User: My target is the hydrogenase maturation factor HypA from a Clostridia bacterium: MHELALAQEMLVILNEEAARHRLKKVTGITLEVGVLANVVPEALSFAFEALTGDTIFEGATLVLHKIPVKAVCQDCGESYTALQIPFFCPQCKSNKASILAGTELHIVNLMGEAHDDY

My starting nanobody is: QVQLVESGGGSVQAGGSLRLSCAASGNTSSISIMGWFRQAPGKEREGVAALLTSDGSTYYADSVKGRFTVSLDNAKNTVYLQMNSLKPEDTALYYCAAKRRRPLGDGSYEYGSAYWGQGTQVTVSA

Computed backbone of the complex, before any changes:
Amino acid sequence: MHELALAQEMLVILNEEAARHRLKKVTGITLEVGVLANVVPEALSFAFEALTGDTIFEGATLVLHKIPVKAVCQDCGESYTALQIPFFCPQCKSNKASILAGTELHIVNLMGEAHDDY
Amino acid sequence: QVQLVESGGGSVQAGGSLRLSCAASGNTSSISIMGWFRQAPGKEREGVAALLTSDGSTYYADSVKGRFTVSLDNAKNTVYLQMNSLKPEDTALYYCAAKRRRPLGDGSYEYGSAYWGQGTQVTVSA
């Protein structure tokens, strides 16, 4: 499952971020997910459940913000956004585009409980 | 609140079949995904199969593709796992899980912690 591999990669980053902020428990995770990341949010959430048992992330609430595609048409130069794949230039129907946004998979925020020693 | 109750586990010889059931009760209206996890002794819990309630899309671990089928009976609020061609490697405690989706009004969604059943044992003999 593609979302399982993504969740595994993201957990490496989540562990580093939690450690940097000295969190003993994470209760919330906010992600930005681009349309071009081709992620099914429910499947990603279920993948996190598979990977976070008996960890500081167990039971954390997951918030996903969907980030649209921002593109510039390579044939006519029109700048546009798209909310789905496949997408085409709204002016000339070209499928050739320079991508400015829509590939994101970012951790935006962690919420949690810090260690007592800070 | 959602309660999940598994049934259908048991012992079977390799090559055999079992069907697991997971009955959901309580406030089930916002459940967006249901599925099955398993944990063998000494191993980490892994996802087995999942089903999206919105359109019935299914997802499978590579180790079970073609052998296991997940399905949903909306009238009974029950998800099933049909397990065919069972292998000793499928021996595990099988858990049903469900998650809600809550729209936040800005195009984003919130997914709370999963609801879990207590598990049902599947044992596959060589």

Where do they meet?

Model: The binder covers the target's helix around Glu42, Phe46 and Glu49, while its CDR3 loop pairs with the target's strand at Leu62 and Leu64. All structures and binding effects here are computed, not measured. Numbering is sequential along each chain, with no antibody scheme.

User: S32G and A50D change the binder's CDR1 Ser32, which grazes target Glu42, and CDR2 Ala50, which rests on target Phe46. What's the binding verdict?

Model: Unfavorable: predicted binding is weaker, so the starting design stays. Gly32 has no steady contact, and Asp50 still meets target Phe46, probably a poor neighbor for a charge.

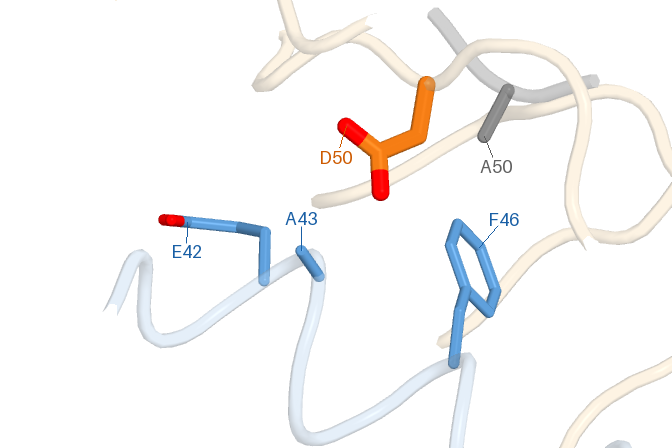
A50D, with the old side chain gray, the new orange, and target Glu42, Ala43 and Phe46 blue. Only one of the repeated predictions is pictured each time, with dashes for its possible hydrogen bonds; the text counts only contacts that most of the models share.

User: L52D replaces a CDR2 leucine touching target Glu42. Y111G removes a CDR3 ring lying against target Pro41, Glu42, Ser45 and Leu64. In which direction do they push binding?

Model: Sharply downward in the prediction, with no reliable pose. Losing so much packing is a plausible cause.

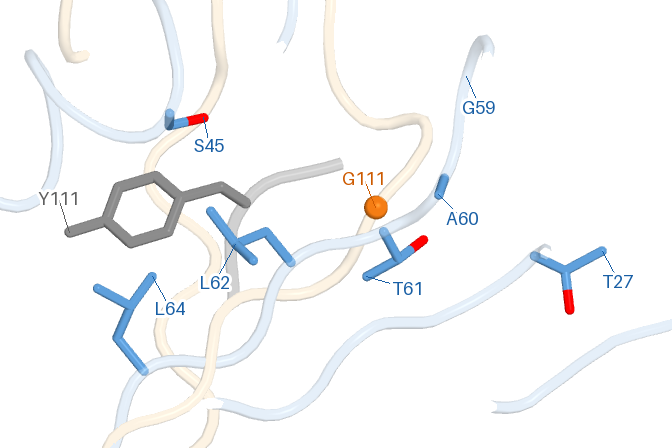
Y111G overlaid on the earlier pose, with target Ser45, Leu62 and Leu64.

User: L52I changes that same leucine, and R101E removes CDR3's salt bridge to target Glu42. Is association less stable?

Model: No, modelled association becomes more stable, making this the best design so far and the base for further substitutions. Ile52 keeps the packing, but Glu101 puts a like charge near target Glu42, so the contacts don't explain the gain.

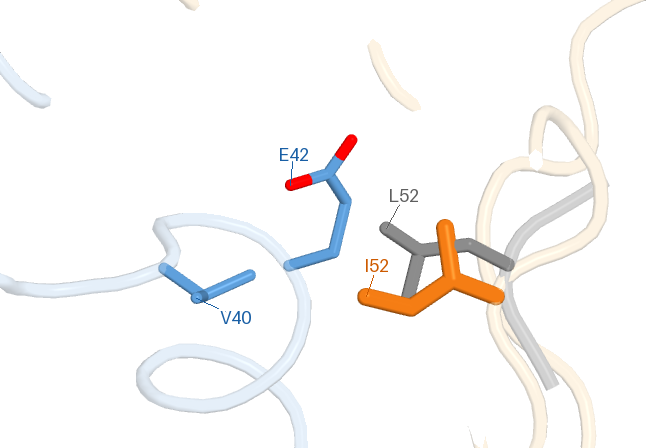
L52I beside target Val40 and Glu42.

User: Consider S32A, K99I and S113P. Ser32 skims target Glu42. In CDR3, Lys99 contacts target Ser45 and Phe46 and salt-bridges target Glu49, while Ser113 touches target Gly59. What's the verdict?

Model: Favorable: predicted binding is stronger, and all three carry forward. Ile99 gives up the salt bridge but still lies against target Ser45 and Phe46; the other two keep their partners. Isoleucine may suit the aromatic ring and proline may stiffen the loop, though neither effect is isolated.

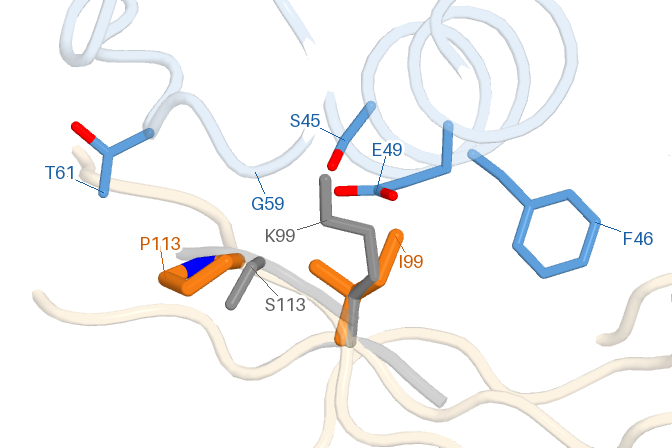
K99I and S113P with target Ser45, Phe46, Glu49 and Gly59.

User: G35H alters a CDR1 glycine just reaching target Phe46. In CDR3, S108N and Y109W alter residues that touch target His65 and pair with target Leu64's backbone, respectively. Which way does binding go?

Model: Steeply downward, as computed. No dependable pose emerges to explain it, though histidine may not fit where glycine sits.

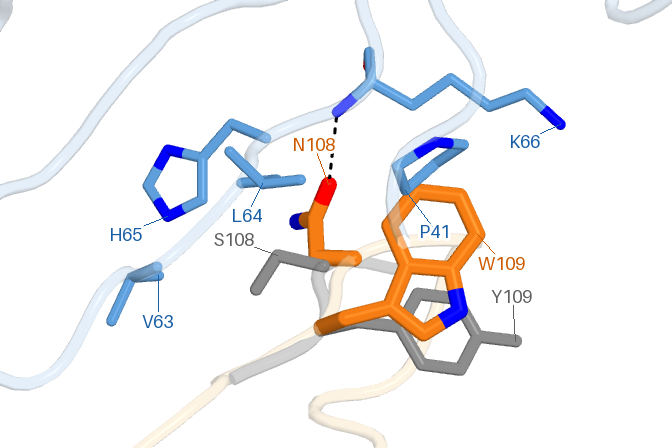
Y109W and S108N near target Leu64 and His65.

User: I99F and A114D change Ile99, against target Ser45 and Phe46, and CDR3's Ala114, whose backbone hydrogen-bonds to target Glu49. Do they destabilize the association?

Model: Yes, it is predicted to be far less stable. Phe99 additionally reaches target Glu49, but Asp114 loses steady contact, perhaps repelled by that glutamate. Framework Arg45 trades a hydrogen bond for salt bridges to target Glu49 and Glu58, apparently too little compensation.

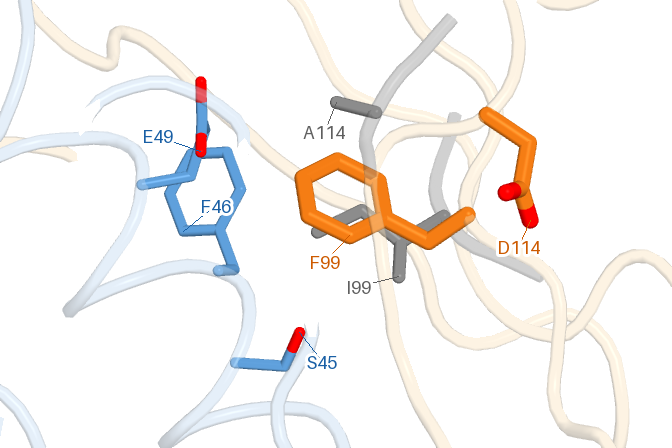
I99F and A114D with target Ser45, Phe46 and Glu49.

User: What's the verdict on I99V, S108Y and Y111V? Ile99 meets the target's helix, Ser108 its strand, and Tyr111 both.

Model: Unfavorable: much weaker predicted binding, with no trustworthy placement. Valine probably cannot span helix and strand as Tyr111 does, though the other substitutions may contribute.

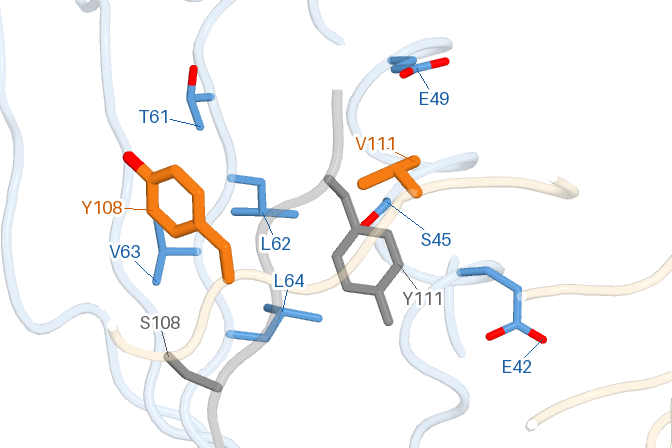
Y111V and S108Y with target Glu42, Ser45 and Leu64.

User: I33L changes a CDR1 residue lying on target Glu42 and Phe46, and S108V changes the serine against target His65. Where do they push binding?

Model: Upward, by prediction, so both join the best design so far. Each keeps its partners, and binder Gly107 gains a backbone hydrogen bond with target Lys66. Valine favors extended backbones, which may help lengthen the strand pairing.

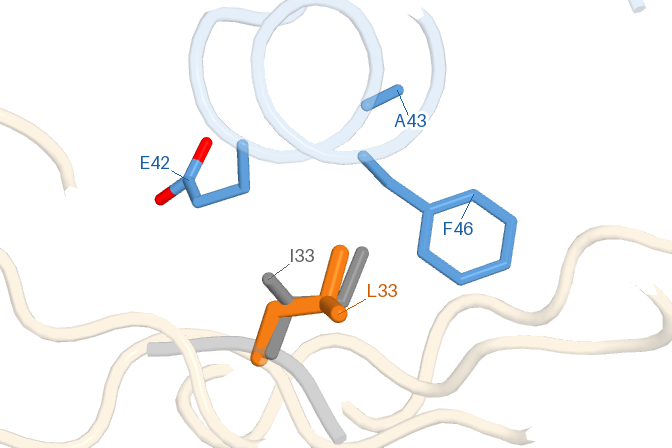
I33L beside target Glu42, Ala43 and Phe46.

User: E110K reverses a CDR3 charge beside target Thr61. Y111F takes the hydroxyl off the ring touching target Pro41, Glu42 and Leu64. Is association less stable?

Model: Yes, modelled stability falls. Lys110 adds contact with target Val63, while Phe111 exchanges target Leu64 for Ser45. The hydroxyl may help seat the ring, but the charge reversal could also be responsible.

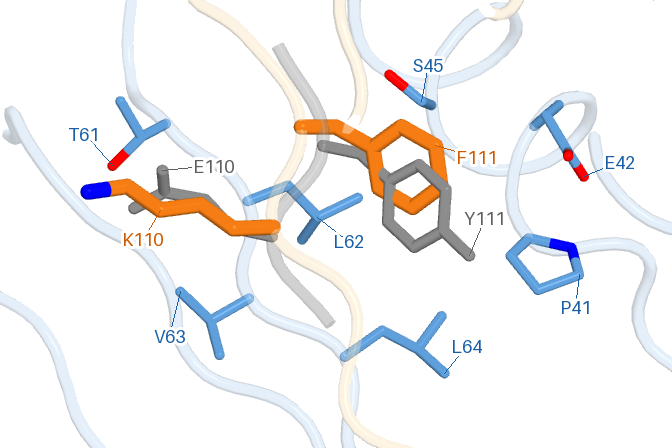
Y111F and E110K with target Pro41, Ser45, Thr61 and Leu64.

User: Y109R and A114R replace residues whose backbones bond to target Leu64 and Glu49, respectively. What's the verdict?

Model: Unfavorable: computed binding is far weaker, and the pose is uncertain. Arginine may be too bulky to replace Ala114, despite the opposite charge nearby.

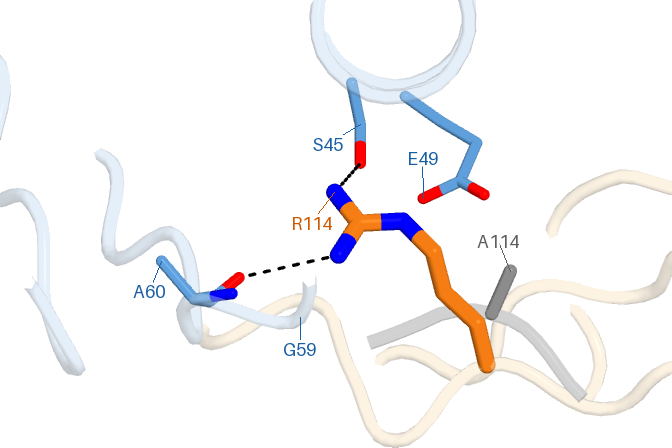
A114R near target Ser45, Glu49 and Gly59.

User: V108F, Y109K and P113Q alter the residues meeting target His65, Leu64 and Gly59. In which direction does binding move?

Model: Far downward in the prediction, leaving no convincing pose. Losing valine and proline may loosen the loop's shape along the strand.

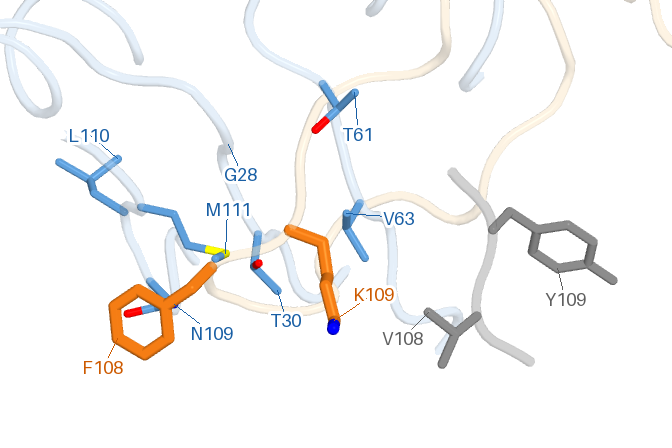
V108F and Y109K overlaid on the earlier pose, with target Thr61 and Val63.

User: In CDR3, L104R and G107L change Leu104, which brushes target Val63, and Gly107, backbone-bonded to target Lys66. Does association become less stable?

Model: No, predicted stability is about the same, and neither is kept. Arg104 has no steady partner. Leu107 retains the bond and adds packing with target Lys66, Pro68 and Leu83, so extra contact need not bring a net gain.

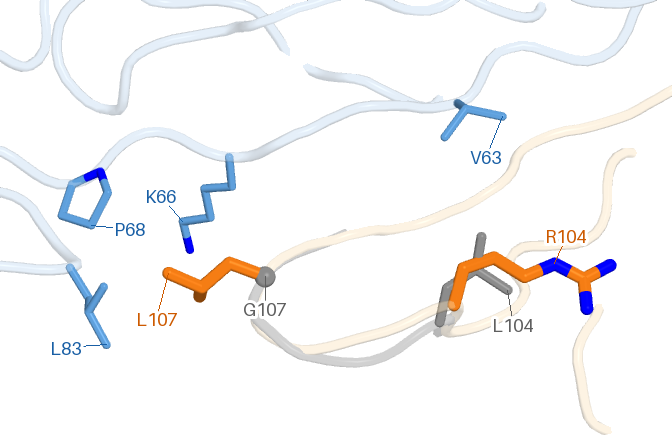
G107L and L104R with target Val63, Lys66, Pro68 and Leu83.

User: A32S and V108S restore serines where alanine grazes target Glu42 and valine touches target His65. What's the binding verdict?

Model: Unfavorable: weaker binding is expected. Both serines contact those partners, but Gly107's bond to target Lys66 disappears. That fits the idea that Val108 supports strand pairing.

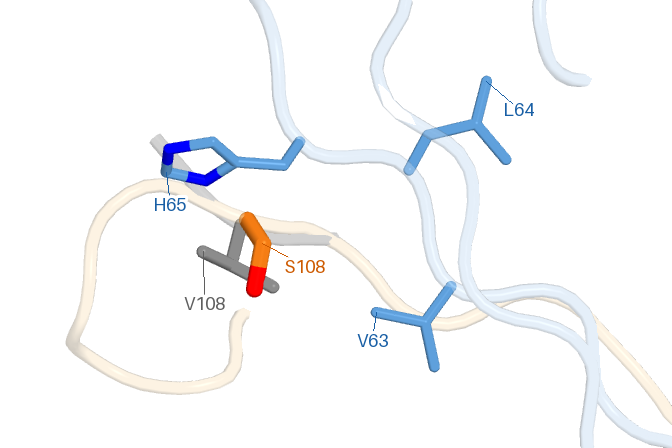
V108S beside target Val63, Leu64 and His65.

User: Take A50V, Y59Q and Y111I. Ala50 meets target Phe46, CDR2's Tyr59 meets target Met1 and Ala43, and Tyr111 bridges helix and strand. Which way is binding pushed?

Model: Strongly downward, as modelled, without a reliable pose. Removing two aromatic rings plausibly costs too much packing.

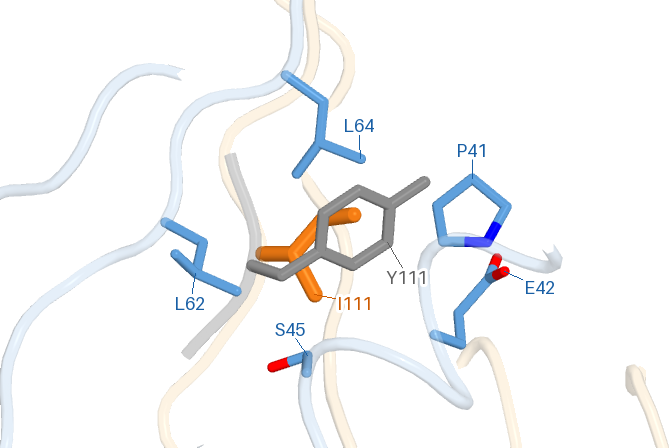
Y111I with target Pro41, Glu42 and Leu64.

User: E110S and A114I replace residues against target Thr61 and Glu49, respectively. Is this variant's association less stable?

Model: Yes, computed stability drops. Ser110 only skims the strand, and Ile114 touches target Glu49 without the backbone bond. Binder Pro113 also leaves target Gly59, suggesting that the loop shifts.

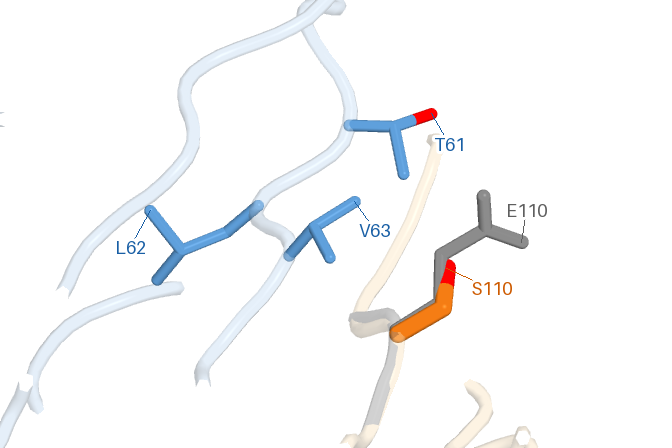
E110S beside target Thr61, Leu62 and Val63.

User: What's the verdict on I99V, L104T and G107K? Ile99 sits against target Ser45 and Phe46, Leu104 brushes target Val63, and Gly107 bonds to target Lys66.

Model: Unfavorable: much weaker predicted binding. Lys107 keeps the bond and adds packing, Thr104 has no steady contact, and Val99 no longer reaches target Phe46. That shortfall is a likely cause, though not isolated.

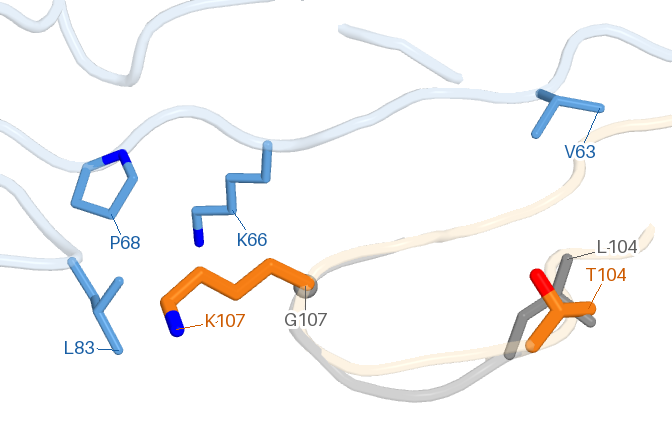
G107K and L104T with target Val63, Lys66, Pro68 and Leu83.

User: L33D and Y59I change Leu33, on target Glu42 and Phe46, and Tyr59, on target Met1 and Ala43. Where does binding go?

Model: Sharply downward, by prediction. Ile59 keeps both partners, but Asp33 loses target Phe46 and stays beside target Glu42, probably exchanging hydrophobic contact for repulsion.

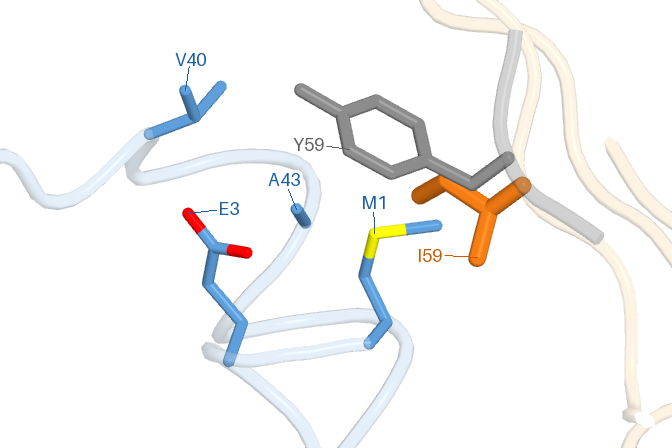
Y59I near target Met1 and Ala43.

User: Which design is best overall?

Model: The one carrying S32A, I33L, L52I, K99I, R101E, S108V and S113P, with a confident pose and far better predicted binding than the start: QVQLVESGGGSVQAGGSLRLSCAASGNTSSIALMGWFRQAPGKEREGVAALITSDGSTYYADSVKGRFTVSLDNAKNTVYLQMNSLKPEDTALYYCAAIRERPLGDGVYEYGPAYWGQGTQVTVSA

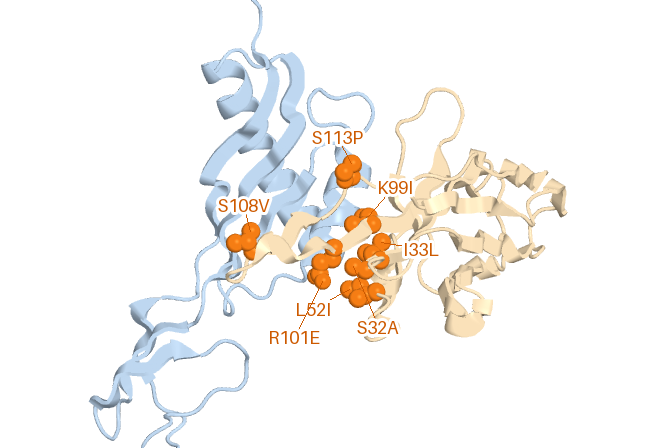
The final complex, with the target pale blue, the binder pale orange and substituted side chains as orange spheres.

User: What does this target want from a binder?

Model: The predictions favor a nonpolar surround for target Phe46, supplied by binder Leu33, Phe37, Ala50 and Ile99. Along the target's strand, they favor backbone pairing through binder residues 107, 109 and 111, with valine at 108 and Tyr111's ring reaching across to the helix. They also favor Pro113 beside a small Ala114, whose backbone bonds to target Glu49.

They disfavor aspartate at binder positions 33, 50 or 114, bulk at 114, valine or phenylalanine at 99, and replacing Tyr109 or Tyr111. Every variant combines substitutions, so each single-position preference remains an inference.